How can a binder cover greasy side chains while also accommodating the charges and amides beside them? That was the problem at a largely helical site on a molecular chaperone from Bacilli, where leucines and phenylalanines shared the surface with aspartates and glutamines. The binder was a 121-residue nanobody, numbered here sequentially rather than by an antibody convention. Every structure and binding effect described below was computed, not measured.

Target sequence: MKINITKLGLRKKSAEVKTTVGVVEKAQNLQIQLLKSDAVDFTNDDPLAVLETQKKMVQGLLQFMIDIFKLSDKEVEKIKSTLDFTDFQNFMAYVLFRFQGMSDEDWETVTKQQTEESADPKESN

Starting nanobody: EVQLVESGGGLVQPGGSLRLSCAASGFGSFFTKTIGWVRRAPGKGEELVAYIIPLINYTDYADSVKGRFTISADISKNTAYLQMNSLRVEDTAVYYCAKVHYEDPSKLTHWGQGTLVTVSS

Here is the predicted structure of the unmutated complex.
Amino acid sequence: MKINITKLGLRKKSAEVKTTVGVVEKAQNLQIQLLKSDAVDFTNDDPLAVLETQKKMVQGLLQFMIDIFKLSDKEVEKIKSTLDFTDFQNFMAYVLFRFQGMSDEDWETVTKQQTEESADPKESN
Amino acid sequence: EVQLVESGGGLVQPGGSLRLSCAASGFGSFFTKTIGWVRRAPGKGEELVAYIIPLINYTDYADSVKGRFTISADISKNTAYLQMNSLRVEDTAVYYCAKVHYEDPSKLTHWGQGTLVTVSS
Repeated sequence: MKINITKLGLRKKSAEVKTTVGVVEKAQNLQIQLLKSDAVDFTNDDPLAVLETQKKMVQGLLQFMIDIFKLSDKEVEKIKSTLDFTDFQNFMAYVLFRFQGMSDEDWETVTKQQTEESADPKESN
Repeated sequence: EVQLVESGGGLVQPGGSLRLSCAASGFGSFFTKTIGWVRRAPGKGEELVAYIIPLINYTDYADSVKGRFTISADISKNTAYLQMNSLRVEDTAVYYCAKVHYEDPSKLTHWGQGTLVTVSS
């Protein structure tokens, strides 16, 4: 599977990812971890416990990205110092969308359709 | 924190359709959230009618609305939708959007203010 990584601001623009059983397991484990981290809102944990959970979520996203894209220590340092956190989260949403079996065209279609729906309010009136 | 704002309620005849929207705002990405629609009719308790887990493409419905209602999500707009078709008088309620626990859909938080749906001749 070829994934567009231009958003990472690295020299390489794409990464070839083999969808082996092991890679699919890592993607599924990340999804479970994200759901568990999001469920912290249903506890009365103290603010430090909430922050620690959020930190582990960010570390999990970052480690998954490093593993599947085979990033070097230098590439990781560049990403950590230059990539905006919102852009990082949107990129990871795109990556996980692709691991659901969706193409770049599927992602563009969903994004374009949503944009056109918003840009033509007269059709909803 | 996540804030959820409902819209799209109104008056409709039986057999008609409405589309409800749930716009999310706050910290984090919408794609990790589990979002549901809960309704409350006058003199009745709360009913979870549908929920969606966008991260794993999972949806579920109450038997009372299955086949008539469709929940969906737009990750890039941080919005969930409830398409309500073949509406009946008994669907009359205030509809709330809420964050749902991914493992226990009876656990709900971050309730919106609600949008009224009235199905009447």

Initially, the binder's CDR2 lay against the target's Gln31, Leu34 and Leu35. Its Lys33 and Lys99 paired with target aspartates, and several CDR3 side chains gathered around target Phe42. Each trial made one or two swaps in the working design, the best sequence so far.

With N57L/H101D installed, the nanobody was predicted to be a poorer binder. In CDR2, Asn57 had only grazed target Gln100, whereas leucine reached the target's hydrophobic Phe97 and Met102. In CDR3, Asp101 kept histidine's contact with target Phe42 but not Ala39, and neighbouring Tyr102 lost target Lys36 and Ala39. The losses may have outweighed the gains, and neither swap was kept.

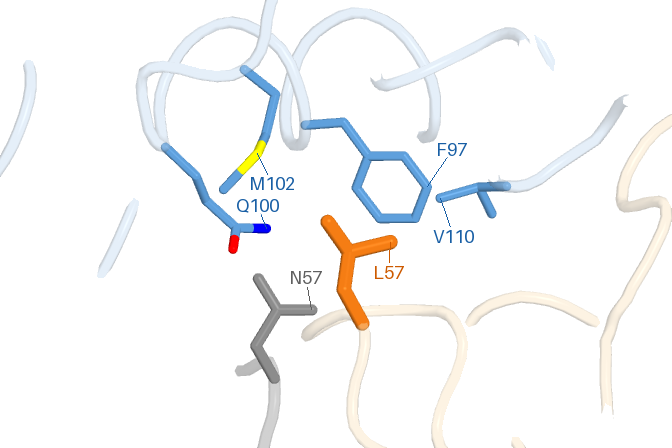
N57L, with the old side chain in gray, the new one in orange, and target Phe97, Gln100, Met102 and Val110 in blue. Dashes in these pictures mark polar contacts in a single prediction; the description keeps to bonds found in a majority of the models.

For F31L, predicted affinity stayed about level with the working design. Phe31 in CDR1 had rested on target Ala93; leucine touched Asn90 and Trp107 of the target as well, in a shifted pose. A smaller hydrophobe seemed acceptable, but the extra contacts brought no clear benefit, so phenylalanine stayed.

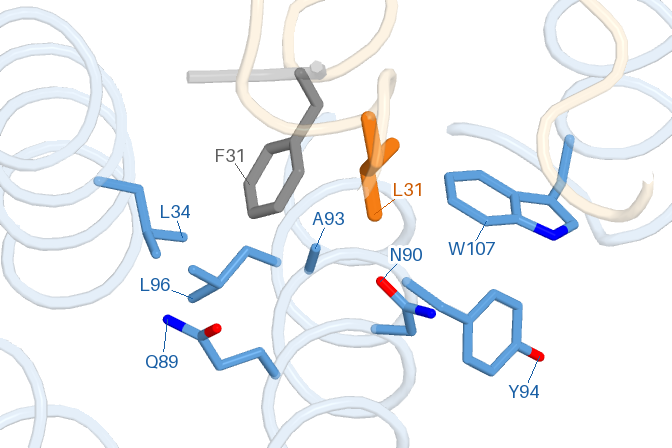
F31L among target residues including Asn90, Ala93 and Trp107.

Consider S29N/T34Y, which badly hurt predicted binding. In CDR1, Ser29 had skimmed target Gln89, and Thr34 had skimmed target Leu35 and Asp38. Afterwards the binder could not be placed reliably. The larger side chains may have lacked room, but there were no trustworthy contacts to show it, and both swaps were dropped.

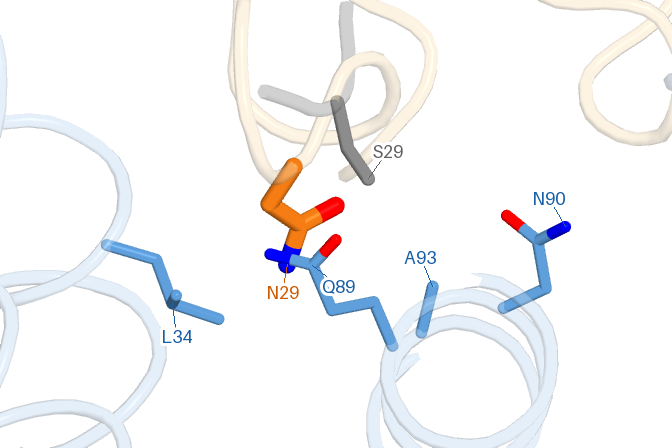
S29N with target Leu34, Gln89, Asn90 and Ala93.

According to the model, H101V/Y102R greatly decreased binding. The original CDR3 rings had together covered the target's Leu35, Lys36, Ala39 and Phe42. No dependable arrangement emerged with valine and arginine, so the damage could not be traced to either swap, and the pair was discarded.

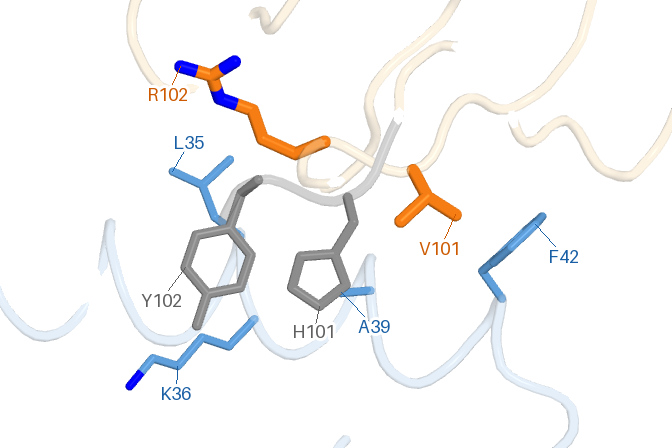
H101V/Y102R with target Leu35, Lys36, Ala39 and Phe42.

Carrying G28F/H101D, the nanobody was predicted to be a better binder. Gly28 in CDR1 had hardly met target Gln89. In a shifted pose, Phe28 settled against the target's Gln54, Met57, Val58 and Phe85 and made a backbone hydrogen bond to Gln89. Asp101 again held target Phe42 and gave up Ala39, while binder Lys33 gained a salt bridge to target Asp41.

Burying a ring on a mostly nonpolar patch was the likelier source of the gain, since H101D had also appeared in a losing pair, but neither swap was tested alone. Both entered the working design.

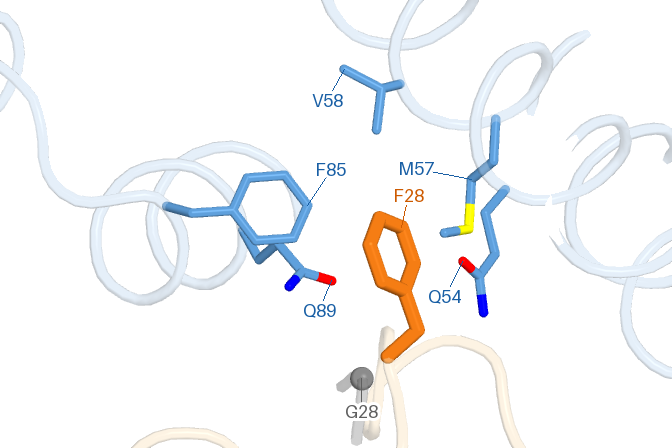
G28F with target Gln54, Met57, Val58, Phe85 and Gln89.

After K33L/L108Y, computed affinity fell below that of the working design. Leucine at CDR1 position 33 surrendered the salt bridge to target Asp41 and only brushed Asp38. In CDR3, Leu108 had been at the edge of target Phe42, and tyrosine found no lasting partner. Neither swap offered new packing in return, and neither was retained.

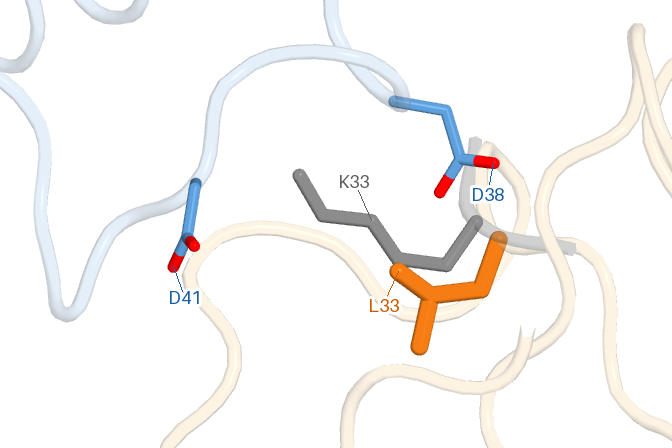
K33L with target Asp38 and Asp41.

Next came F31Y/K107R, which made little difference to predicted binding. Tyr31 preserved the ring's packing on target Gln89 and Ala93 and added a hydrogen bond to Gln89. Arg107 in CDR3 leaned on target Phe42 as lysine had. A new hydrogen bond often just repays the cost of shedding water, which may have applied here. The working design was unchanged.

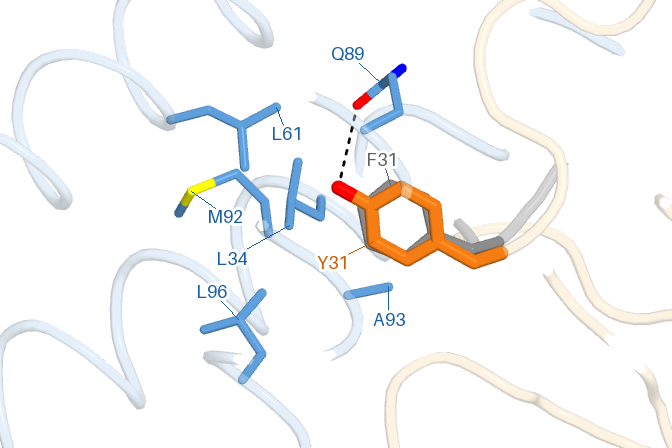
F31Y among target residues including Leu61, Gln89 and Ala93.

In the model, P54W increased binding. Pro54 in CDR2 had made no consistent contact, whereas tryptophan lay against the target's Ala93, Phe97 and Trp107, and binder Ile56 picked up target Leu35. The broad indole plausibly covered an aromatic patch that proline could not reach. Because it was made alone, this swap could take the credit, and it was carried forward.

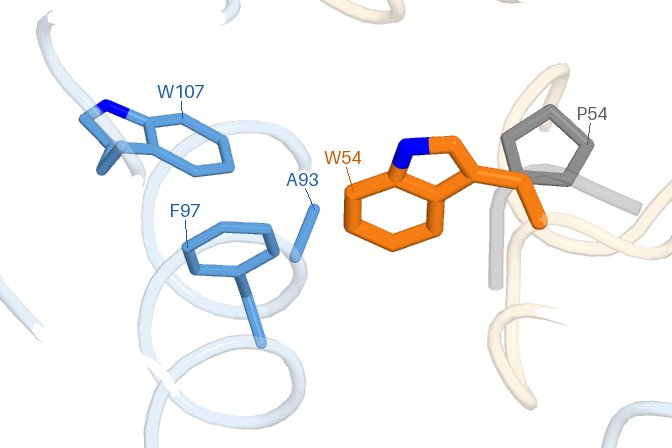
P54W with target Ala93, Phe97 and Trp107.

With F31Y installed by itself, the nanobody was predicted to be a far poorer binder. The pose shifted, and the ring left target Gln89 and Ala93 for a glancing contact with Leu34. Binder Phe28 also lost target Met57 and its hydrogen bond to Gln89. Trp54 now shared target Ala93, perhaps leaving no room for the hydroxyl, although the earlier trial had also included K107R. The swap was rejected, showing why tolerance needs rechecking when the background changes.

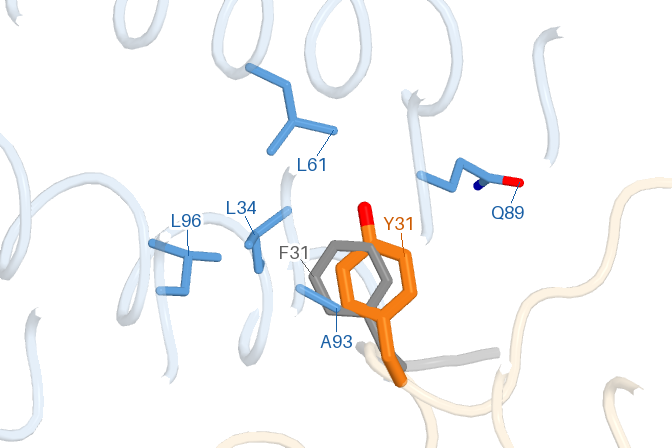
F31Y with target Leu34, Leu61, Gln89, Ala93 and Leu96.

For K33P, predicted affinity dropped steeply. Lys33 had been bridging to target Asp38 and Asp41, and proline held neither. The binder moved, and its Phe28 lost the hydrogen bond to target Gln89. Proline removes a backbone NH and restricts the chain as well as deleting the charge, so a distorted CDR1 was a possible cause. The swap was set aside.

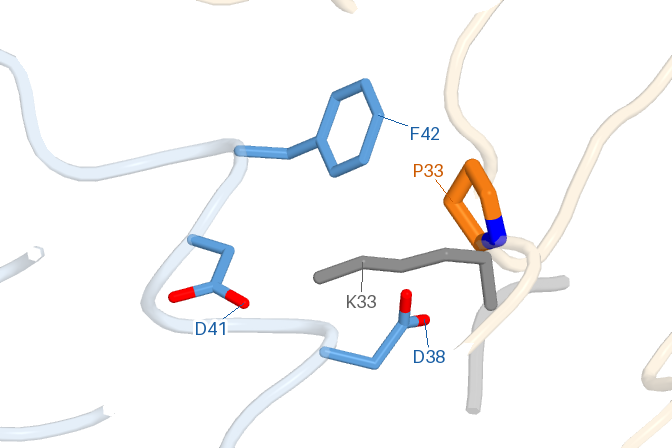
K33P with target Asp38, Asp41 and Phe42.

Now take K33A/Y102V, which helped modelled binding. Ala33 gave up both salt bridges and scarcely reached target Asp38, while Val102 kept tyrosine's contact with target Leu35. Elsewhere, the binder's Thr32, Ile53 and Leu55 gained packing on target Met57, Leu35 and Leu96, respectively, though its Phe28 and Ser29 let go of Met57.

Smaller side chains may have let the loops settle more snugly. The swaps' separate contributions were unknown, but Lys33's salt bridges were evidently dispensable in this combination. Both swaps joined the working design.

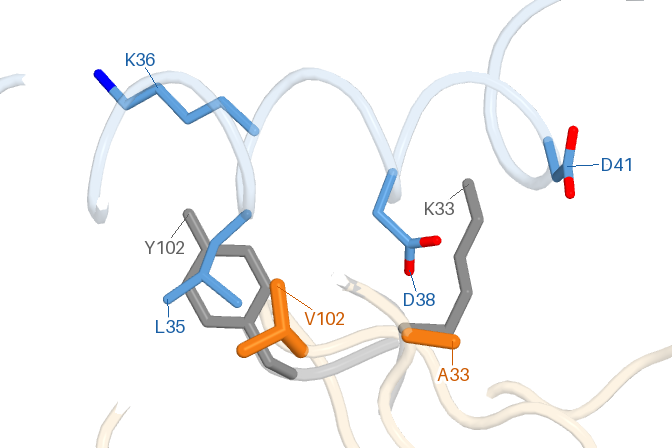
K33A/Y102V with target Leu35, Lys36, Asp38 and Asp41.

The calculations indicated that V100W sharply decreased binding. Val100 in CDR3 had lightly touched target Phe42, and tryptophan made no stable contact. Meanwhile binder Ile56 lost target Gln31 and Leu35, and binder Phe31 lost target Gln89. Bulk with no surface to cover seemed to disturb the other loops, so valine remained.

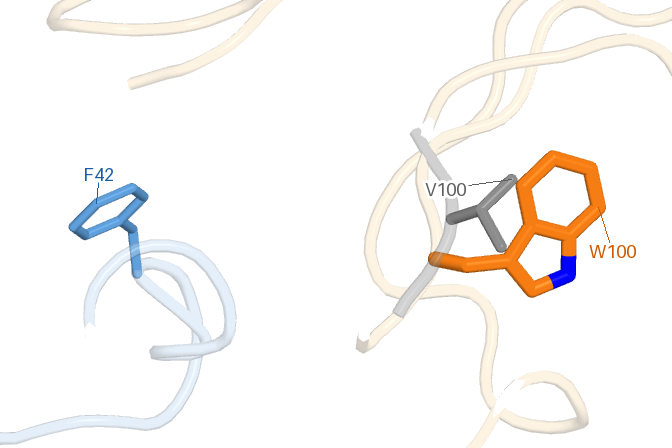
V100W with target Phe42.

Bearing I53F/D101W, the nanobody was expected to be a much weaker binder. Phe53 in CDR2 met target Leu35 as isoleucine had, and Trp101 added target Thr43 to its Phe42 contact. However, binder Phe28 came away from the target's Gln54, Val58 and Phe85. One or both larger rings may have levered it off that patch, and the pair was dropped.

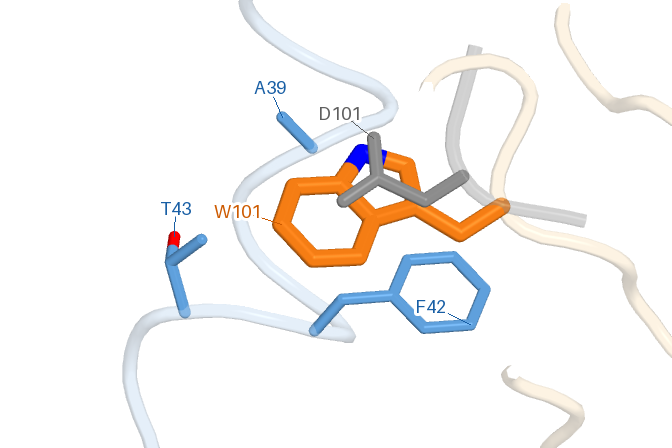
D101W with target Ala39, Phe42 and Thr43.

After A33Y, computed affinity was far below that of the working design. Tyrosine, like alanine, merely grazed target Asp38, but CDR1's contacts were reshuffled: Phe27 took over Phe28's hydrogen bond to target Gln89, and Thr32 lost target Leu34. Together with the leucine and proline trials, this suggested that position 33 suited a small residue with an ordinary backbone. Alanine stayed.

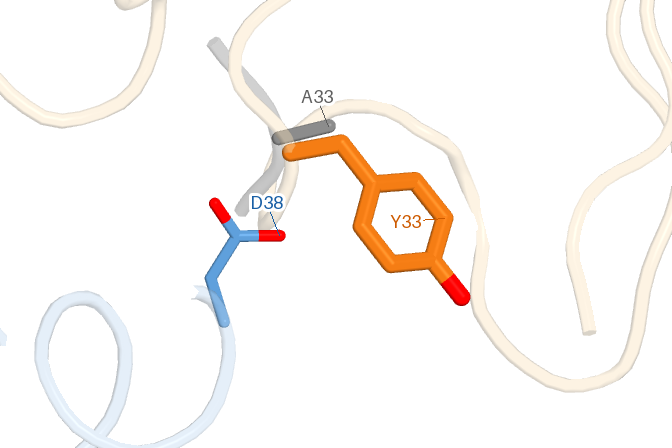
A33Y with target Asp38.

Consider I56T, which severely hurt predicted binding. Ile56 in CDR2 had packed against target Gln31 and Leu35, and with threonine no credible binding geometry was found. A shorter, more polar side chain would probably cover Leu35 less well, though no contacts could confirm this. Isoleucine was kept.

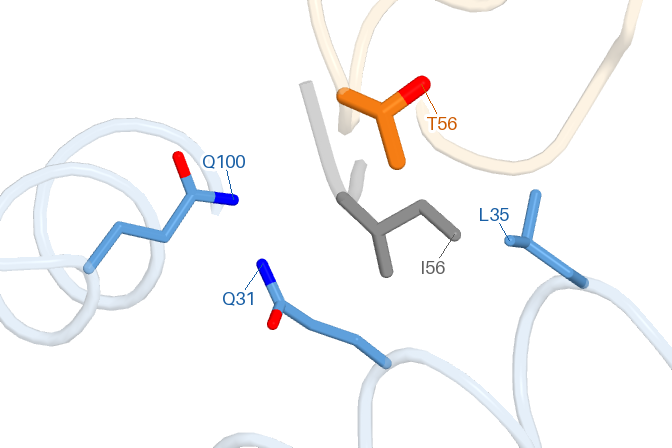
I56T with target Gln31, Leu35 and Gln100.

The best design overall carried G28F/K33A/P54W/H101D/Y102V. It was predicted to bind far better than the starting nanobody, and its interface was modelled with confidence.

Final nanobody: EVQLVESGGGLVQPGGSLRLSCAASGFFSFFTATIGWVRRAPGKGEELVAYIIWLINYTDYADSVKGRFTISADISKNTAYLQMNSLRVEDTAVYYCAKVDVEDPSKLTHWGQGTLVTVSS

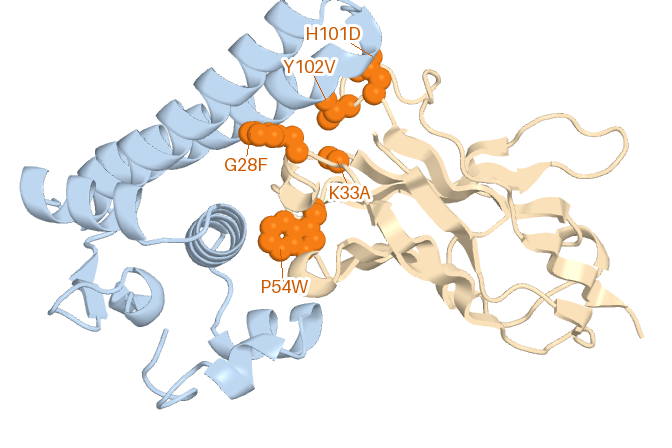
The final complex, with the target in pale blue, the binder in pale orange, and side chains that differ from the start as orange spheres.

For this target, the predictions favored aromatic side chains where nonpolar surface was within reach: binder Phe28 on target Val58 and Phe85, and, with more direct evidence, binder Trp54 on target Ala93, Phe97 and Trp107. They also favored a hydrophobe without a hydroxyl at binder position 31, and aliphatic residues at 53, 55, 56 and 102 around target Leu35. Binder Lys99, never varied, paired with target Asp38 and Asp41 and joined binder Asp101, Lys107 and Thr109 around target Phe42, while alanine sufficed at position 33 alongside Val102.

The predictions argued against proline or a bulky ring at binder position 33, tryptophan at 100 and a small polar residue at 56. More broadly, they disfavored added bulk that cost the CDR1 and CDR2 loops their existing contacts.